# Binder variants against archaeal Ribonuclease Y

Target, Ribonuclease Y from Archaea: MLSEEFFEKLKQSILPHFEETGGHEIEHTERVYRLCLTIAKTEKIDLDIIRAAALLHDIARKKQEEMNNTICHADEGAKMARELLTEVEFPKEKIDEVSYAIKVHRYSTKIKPDTKEAQILQDADRLDSLGATIIARCFAFNGKRNIRTYDPLIPPNKDHKDKQTTAVNFFYEKILKLKPETFNTKKGIEIAKLRYDFVQEFLERFIKEWKGEE

Starting minibinder: QSLAELLAMQPEDVDDPEYRQLVRALHEVLKSGKASPEVQEQIREAIAFFQEGAEIDSAYGDFPDMEDYRIAAVEAAQEALRAYFRERGLQ

In silico complex, binder last:
């Protein structure tokens, strides 16, 4: 089992891939890393594999943007991770499983993970799209785009060809589509339910306050 | 996968490599300068659709419920590219 110092050095080596701001901040990677470890406590898994995969899973996002989204950051990240892990002398016998976990970590590409480490990474990545931090990030994102906060007369958009309507509607259009039962692990489902319920509780309270009822 | 096959597919059947191929085709047509101004605008609108989706994904990571969004983006790309080939093929 590799030391914490090894993974701290690994984290430092990837910082150039996160030099810009936005949704690919190193903070996301750090939250996913901690969530992976939380889920891993209830599983029999290789901690070296999941720690490396979590730290490296988004290293190709900057490249994806620079190439006008003509590549997938999961596919390219898996390749970049293999090369980087070889350079830092990560155990050779574990590199394929790290690369695999990164390659299949995106739920939206419809690839079902077939290793526990890959399932944990996918769960942790998706959990970062639920709960308290997504509430803050949702309003920041929509505010940057000059999207109205809320209007009870404007229902959530049913047609994805239309522009965003309100920040509150974004929760119903996107965030609350992340159903807890679609997660892979028992612990991932448990945390997803907690985070999902919190978003619903927030929205209920938000609407009551908007009406002056609380 | 040929571009003609991509334009004939149901949007929900387009996988990720095919999705990326559509994005590349949109950029290539726009760069060529060969599309009419009307079709160029349609191409830019389709590209903007993909770019907005990528910004949402970037802001939130692998954002949930991308399937319906992805289908809409593919439809827009197919429509724009069909318009391009129609004006070239009937010239």
């Amino acid at each position: 089992m590799l030391s914490e110092e090894f993974f701290e050095k690994l984290k430092q080596s990837i910082l150039p891939h996160f030099e810009e701001t936005g949704g690919h901040e190193i903070e996301h990677t750090e939250r996913v890393y901690r969530l992976c470890l939380t889920i891993a406590k209830t599983e029999k898994i290789d901690l070296d594999i999941i720690r490396a995969a979590a730290l490296l899973h988004d290293i190709a996002r900057k490249k994806q943007e620079e190439m006008n989204n003509t590549i997938c950051h999961a596919d390219e990240g898996a390749k970049m991770a293999r090369e980087l892990l070889t350079e830092v002398e990560f155990p050779k016998e574990k590199i394929d499983e790290v690369s695999y976990a990164i390659k299949v970590h995106r739920y939206s590409t419809k690839i079902k993970p077939d290793t526990k480490e890959a399932q944990i990474l996918q769960d942790a990545d998706r959990l970062d799209s639920l709960g308290a931090t997504i509430i803050a990030r949702c309003f920041a994102f929509n505010g940057k785009r000059n999207i109205r906060t809320y209007d009870p007369l404007i229902p959530p958009n049913k047609d994805h060809k239309d522009k965003q309507t309100t920040a509150v509607n974004f929760f119903y259009e996107k965030i609350l589509k992340l159903k807890p039962e679609t997660f892979n692990t028992k612990k991932g489902i448990e945390i997803a339910k907690l985070r999902y319920d919190f978003v619903q509780e927030f929205l209920e309270r938000f609407i009551k306050e908007w009406k002056g009822e609380e | 996968q040929s571009l003609a096959e991509l334009l004939a597919m149901q949007p929900e059947d387009v996988d990720d490599p095919e999705y990326r191929q559509l994005v590349r085709a949109l950029h290539e047509v726009l760069k060529s300068g060969k599309a009419s101004p009307e079709v160029q605008e349609q191409i830019r609108e389709a590209i903007a659709f993909f770019q907005e989706g990528a910004e949402i994904d970037s802001a939130y990571g692998d954002f949930p419920d991308m399937e319906d969004y992805r289908i809409a983006a593919v439809e827009a790309a197919q429509e724009a590219l069909r318009a391009y080939f129609r004006e070239r093929g009937l010239q």

All structures and binding outcomes here are computational predictions, and none has been measured.

## The charged rim and the hydrophobic pocket

Variant 1. With D16Q, D57L and D65A in the binder, the modelled complex seems more loosely bound. The three aspartates form salt bridges with target Arg106, Arg61 and Lys177, respectively, and every replacement is neutral. Lost charge pairing is a plausible cause, but the variant cannot be placed reliably on the target, so its contacts are unknown. The starting sequence remains the working design.

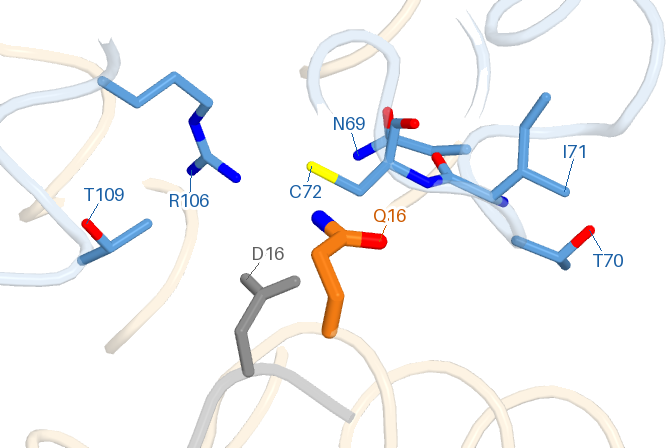
D16Q near target Cys72, Arg106 and Thr109, with the old side chain gray, the new one orange and target residues blue. Here and below, any dashes link polar atoms that lie close in one sampled model; the text goes by what most predictions agree on, which may be fewer bonds.

Variant 2. Following Y60L, the complex is predicted to be far more stable. Binder Tyr60, on helix 3, sits in a pocket lined by target Ile134, Cys138, Phe141 and Phe170. Leucine keeps these contacts and the backbone hydrogen bond to target Ser129, and also meets Arg137. A smaller aliphatic side chain probably fits this mostly nonpolar pocket better than a ring bearing a hydroxyl. Y60L enters the working design.

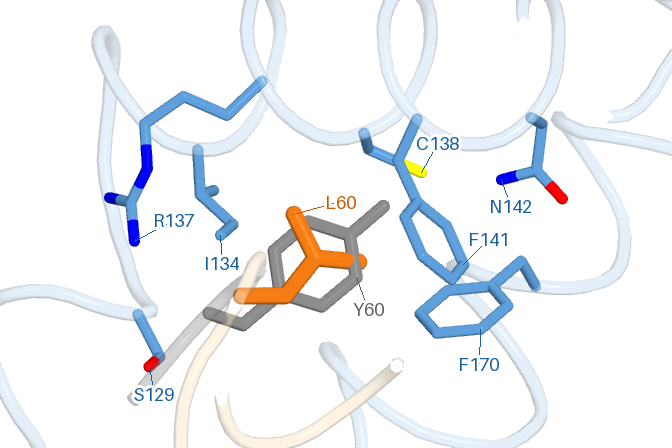
Y60L among target Ile134, Arg137, Cys138, Phe141 and Phe170.

Variant 3. Engineered into the working design, F49L, Q51M and G61S loosen predicted binding. Binder position 49 loses its contact with target Lys161, and methionine gives up the hydrogen bonds of Gln51 to target Asn68 and Asn69. The new serine bonds to target His28, but the whole binder shifts, so the cost cannot be traced to one replacement. None is kept.

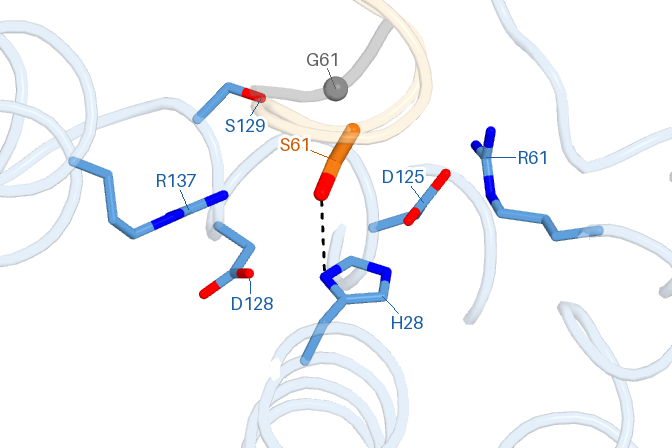
G61S with target His28, Asp125 and Ser129.

Variant 4. With D57E, the computed complex seems about as tightly bound. Either acid at this helix 3 position pairs with target Arg61 and Arg106, and the longer glutamate also rests against Arg61. Charge appears to matter more than reach here. The working design retains Asp57.

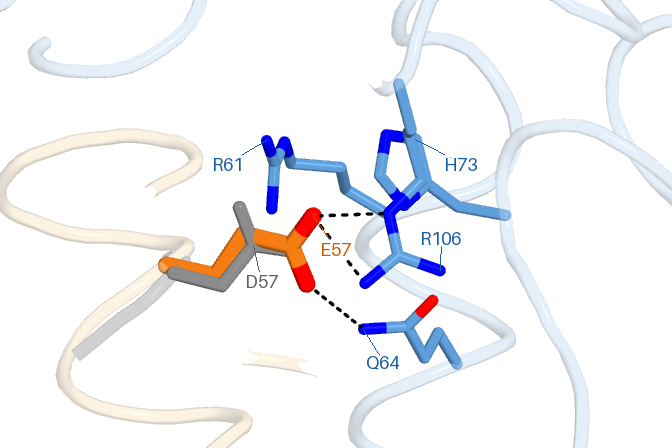
D57E beside target Arg61 and Arg106.

## The binder's central loop and the surrounding helices

Variant 5. Following F63G and E67I, the modelled complex is more stable. Binder Phe63, in the loop between helices 3 and 4, lies against target Ser129, Lys174, Ile175 and Leu178, whereas glycine only grazes the surface. Binder Glu67 has no lasting partner in the working design, while isoleucine contacts target Ser108 and Lys110. A less crowded loop or the new packing could explain the gain. Both replacements are carried forward.

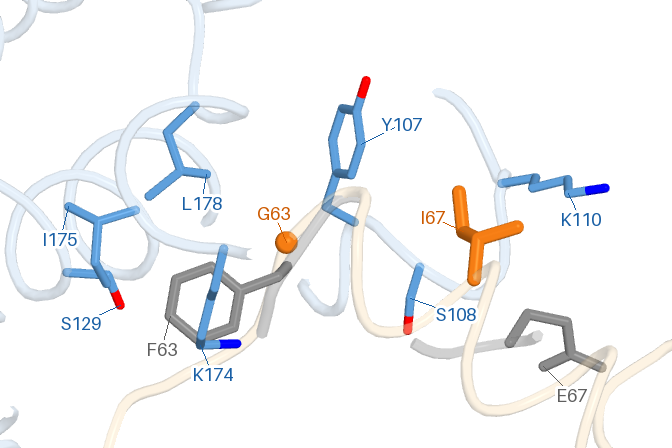
F63G and E67I with target Ser108, Lys110, Lys174 and Leu178.

Variant 6. Introduced together, R20G, H27N and I67V weaken predicted binding. Binder Arg20, on helix 2, lies along target Thr70 to Cys72 and hydrogen-bonds to the backbone of Asn69 and Ile71. Glycine leaves almost none of that grip, and binder position 27 loses touch with target Asn68. Valine keeps the partners of isoleucine, so the helix 2 changes are the likelier cause. The working design stands.

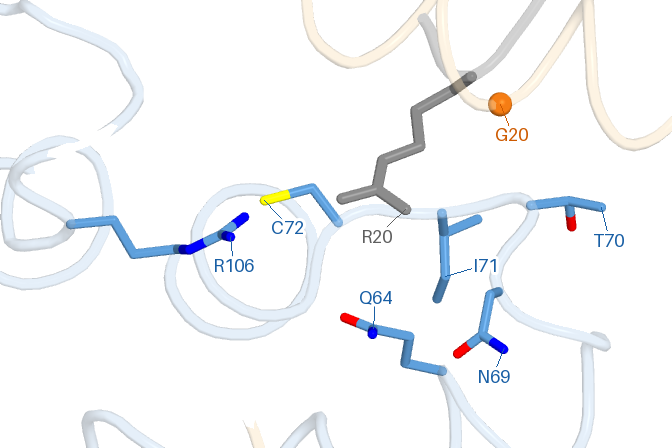
R20G beside target Asn69, Thr70, Ile71 and Cys72.

Variant 7. With R24H, L60M and A72S, the modelled complex seems about as tightly bound. Histidine loses the hydrogen bond of binder Arg24 to the target Thr70 backbone, while serine gains one to the target Asp159 backbone. Methionine fills much the same pocket as leucine, trading target Arg137 for Ile175. The changes may each be neutral or may cancel, and none is adopted.

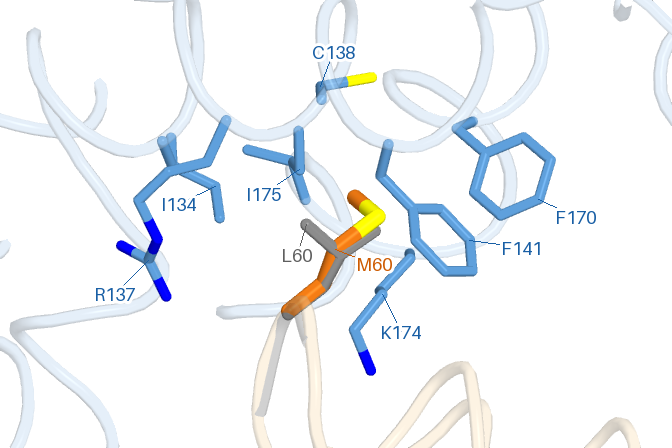
L60M among target Ile134, Phe141, Phe170 and Ile175.

Variant 8. Following Q51D, D68E and V74A, the complex is computed to be more stable. On helix 4, binder Asp68 simply rests on target His160, but glutamate hydrogen-bonds to it and forms a salt bridge with target Lys177. That added reach is the likeliest benefit, though it is not tested alone. Binder position 51 still bonds to target Asn69, and position 74 has no regular contact either way. All three join the working design.

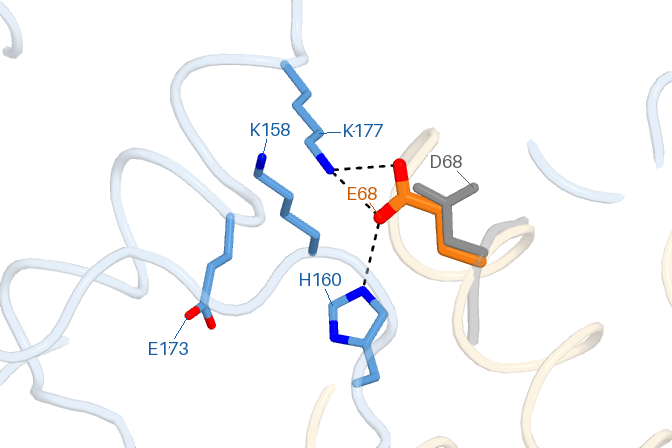
D68E with target His160 and Lys177.

Variant 9. Built into the working design, D62S, G63I and E75D greatly loosen predicted binding. Binder Asp62 hydrogen-bonds to the backbone of target Tyr107 and Ser108 and to the Ser108 side chain. Serine bonds instead to target Asp125 and Ser129, isoleucine meets target Lys174 and Ile175, and the binder moves. Its position 75 still pairs with target Lys161, which suggests that the harm comes from the loop's lost anchor or added bulk. The variant is dropped.

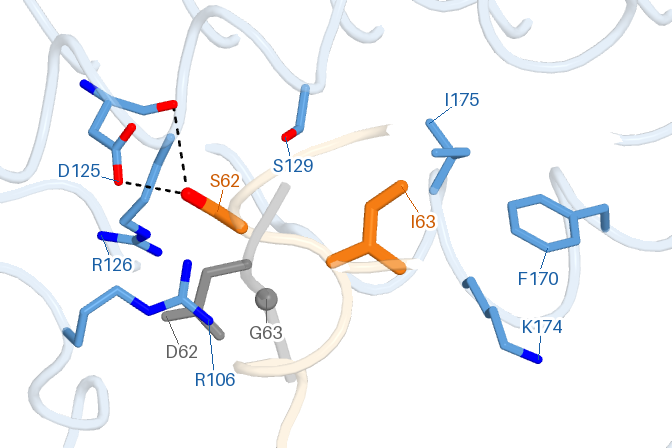
D62S and G63I with target Asp125, Ser129, Lys174 and Ile175.

## The target surface around Arg145 and His160

Variant 10. With F50D, E52D and Y69R, the predicted complex seems far more loosely bound. In the working design, Phe50 brushes target Asn69, Glu52 pairs with target Arg145 and Lys163, and Tyr69 leans on target His160. The variant has no dependable placement, so its contacts cannot explain the result. Adding arginine near a lysine-rich surface is one possible liability. Nothing is carried forward.

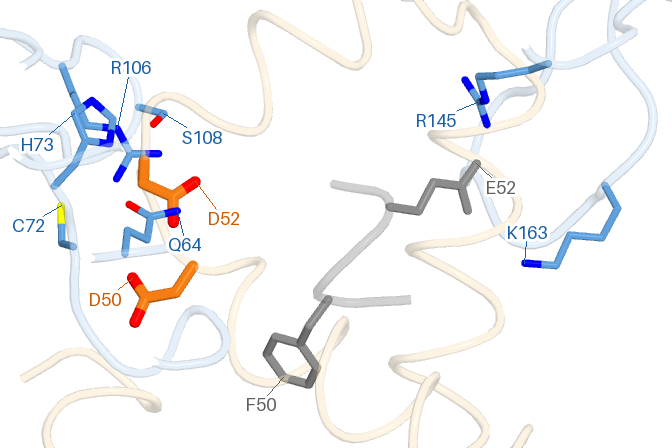
E52D and F50D laid onto the earlier design's pose, with target Arg106, Arg145 and Lys163.

Variant 11. Following F50V, I67E and A72E, the complex is expected to be more stable. Binder position 67 returns to glutamate and forms a salt bridge with target Lys110. Binder Ala72 hardly reaches the target, whereas glutamate hydrogen-bonds to the backbone of target His160 and Lys161, despite nearby Asp159. Valine, like phenylalanine, only skims target Asn69. The new polar contacts probably supply the gain, and the working design takes all three replacements.

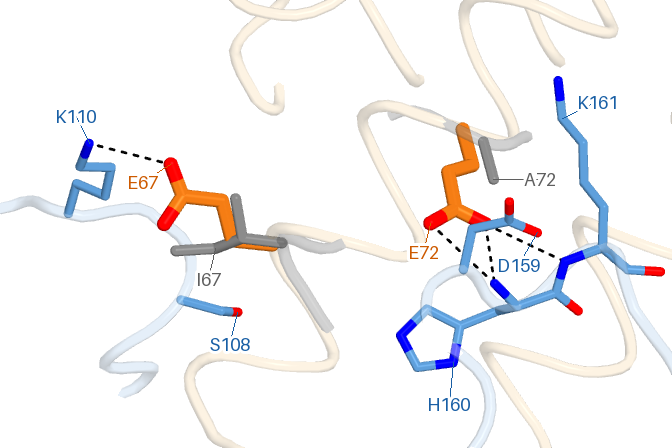
A72E and I67E with target Lys110, Asp159, His160 and Lys161.

Variant 12. Added to the working design, H27Q, I56F and M66E weaken computed binding. Glutamine keeps the contact with target Asn68. Phenylalanine stays on target Phe141 and Phe170 but exchanges Lys174 for Arg145, while the new glutamate pairs with Lys174. Binder Glu68 and Glu72 lose hydrogen bonds to target His160 and Lys161, respectively, suggesting that helix 4 sits less well. The set is discarded.

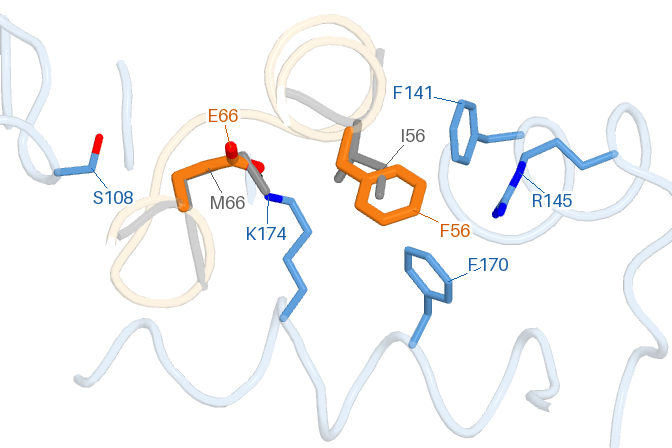
I56F and M66E with target Phe141, Arg145, Phe170 and Lys174.

Variant 13. With E52L, the modelled complex seems roughly as tightly bound. Binder Glu52 forms a salt bridge with target Arg145, which leucine scarcely reaches. This pair apparently contributes little, perhaps because water competes for both charges. The working design keeps Glu52.

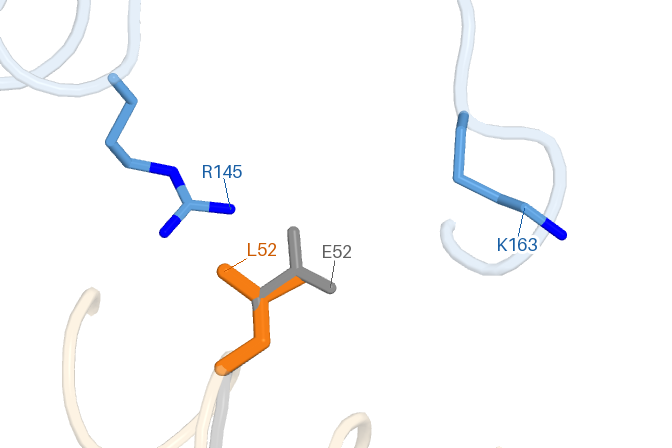
E52L near target Arg145 and Lys163.

## The target's Asn69 to Cys72 loop and the pocket

Variant 14. Following D16K, F49T and S58L, the predicted complex is far less stable. Lysine swaps the salt bridge of binder Asp16 with target Arg106 for one with target Asp75, and nearby binder Arg20 loses its hydrogen bonds to the target loop. Threonine gives up packing against target His160 and Lys161, while leucine settles against target Glu25 and Arg61. The losses seem to outweigh the new contacts, and the working design is unchanged.

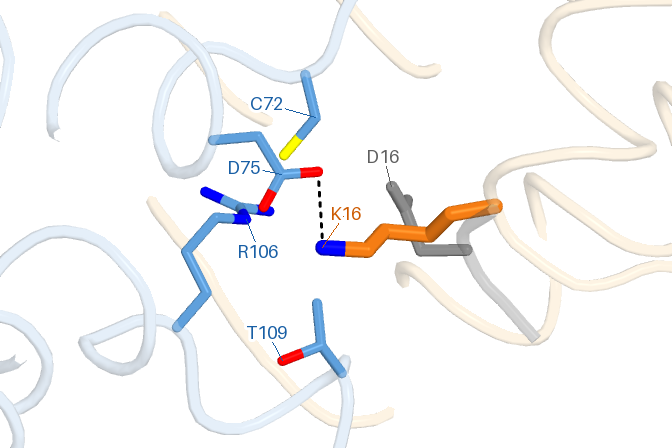
D16K with target Cys72, Asp75, Arg106 and Thr109.

Variant 15. Engineered into the working design, L60F and E68R loosen modelled binding. Phenylalanine touches the same pocket residues as leucine, so the contacts reveal no penalty there. Arginine bonds to the target Lys158 backbone, but puts a positive charge beside target Lys177, where glutamate makes a salt bridge. Repulsion is a reasonable explanation, though ring bulk may contribute. Neither replacement is kept.

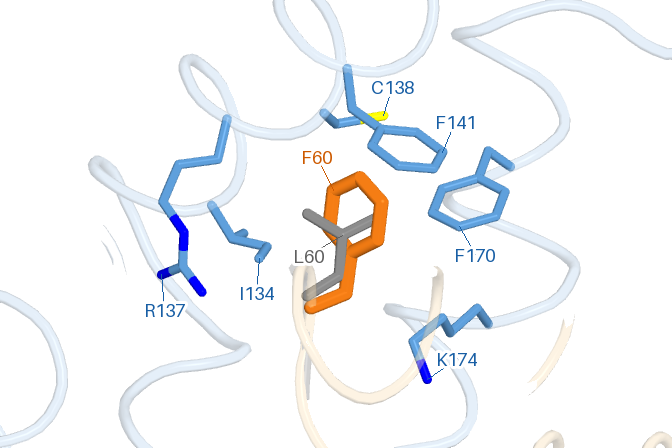
L60F among target Ile134, Cys138, Phe141 and Phe170.

Variant 16. With R20V, F49D and Y69T, the computed complex seems more loosely bound. Valine still covers target Thr70 to Cys72, but its side chain cannot donate the hydrogen bonds that arginine does. Losing the aromatic rings also removes packing around target His160 and Lys161. Either loss could account for the result, and the variant is set aside.

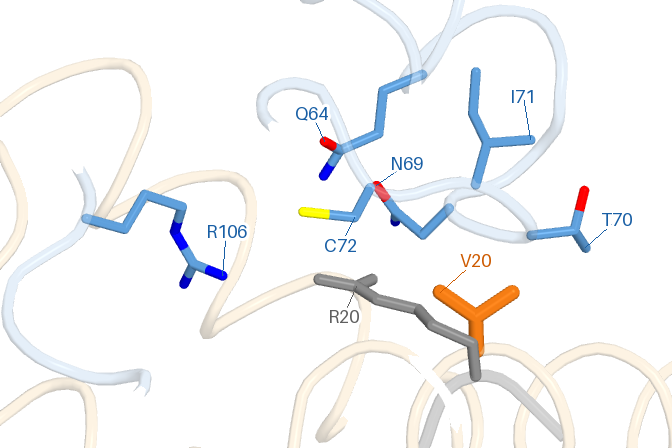
R20V beside target Asn69, Thr70, Ile71 and Cys72.

Variant 17. Following R20N, D65Y and E67N, the complex is predicted to be much less stable. Binder Asn20 touches target Thr70 and Ile71 but seems too short to reproduce the hydrogen bonds of arginine. Binder positions 65 and 67 lose their salt bridges to target Lys174 and Lys110, respectively. Weakening several sites at once may explain the size of the drop. None of these replacements is retained.

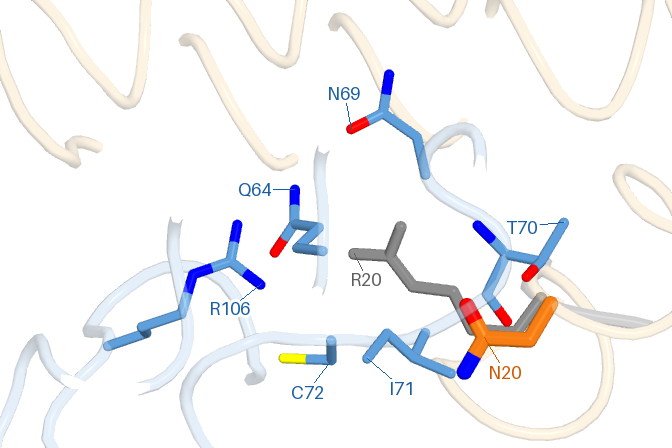
R20N with target Asn69, Thr70, Ile71 and Arg106.

## The whole interface

The best design overall is variant 11, predicted to bind far better than the start. It carries F50V, Q51D, Y60L, F63G, D68E, A72E and V74A, with position 67 back at its original glutamate.

Final sequence: QSLAELLAMQPEDVDDPEYRQLVRALHEVLKSGKASPEVQEQIREAIAFVDEGAEIDSALGDGPDMEEYRIEAAEAAQEALRAYFRERGLQ

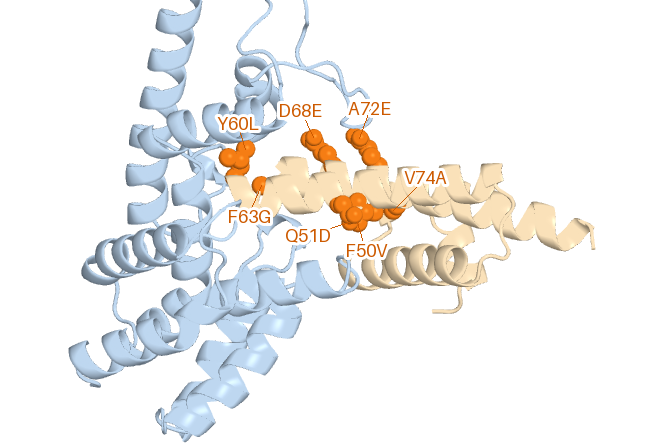
The final complex, with the target pale blue, the binder pale orange and side chains that differ from the start as orange spheres.

The predictions favor an aliphatic side chain at binder position 60, in the target pocket of Ile134, Cys138, Phe141 and Phe170. Leucine there gives the only gain isolated to a single replacement, and methionine appears tolerated. Nearby, the preferred binder has Ile56, an aspartate at 62 to hydrogen-bond with target Tyr107 and Ser108, and glycine at 63.

Around this core, the models favor acids facing the target's basic residues: binder Asp16 with Arg106, Asp57 or Glu57 with Arg61, Asp65 with Lys174, Glu67 with Lys110 and Glu68 with Lys177. They also favor long polar side chains that reach the backbone of target loops, as binder Arg20 and Glu72 do, and aromatic rings at binder positions 49 and 69 against target His160. Most of these preferences are inferred from grouped replacements and are less certain.

The predictions argue against tyrosine at binder position 60 and, more tentatively, against positive charge at 16 or 68, short side chains at 20, and a loop that loses Asp62 while gaining bulk at 63.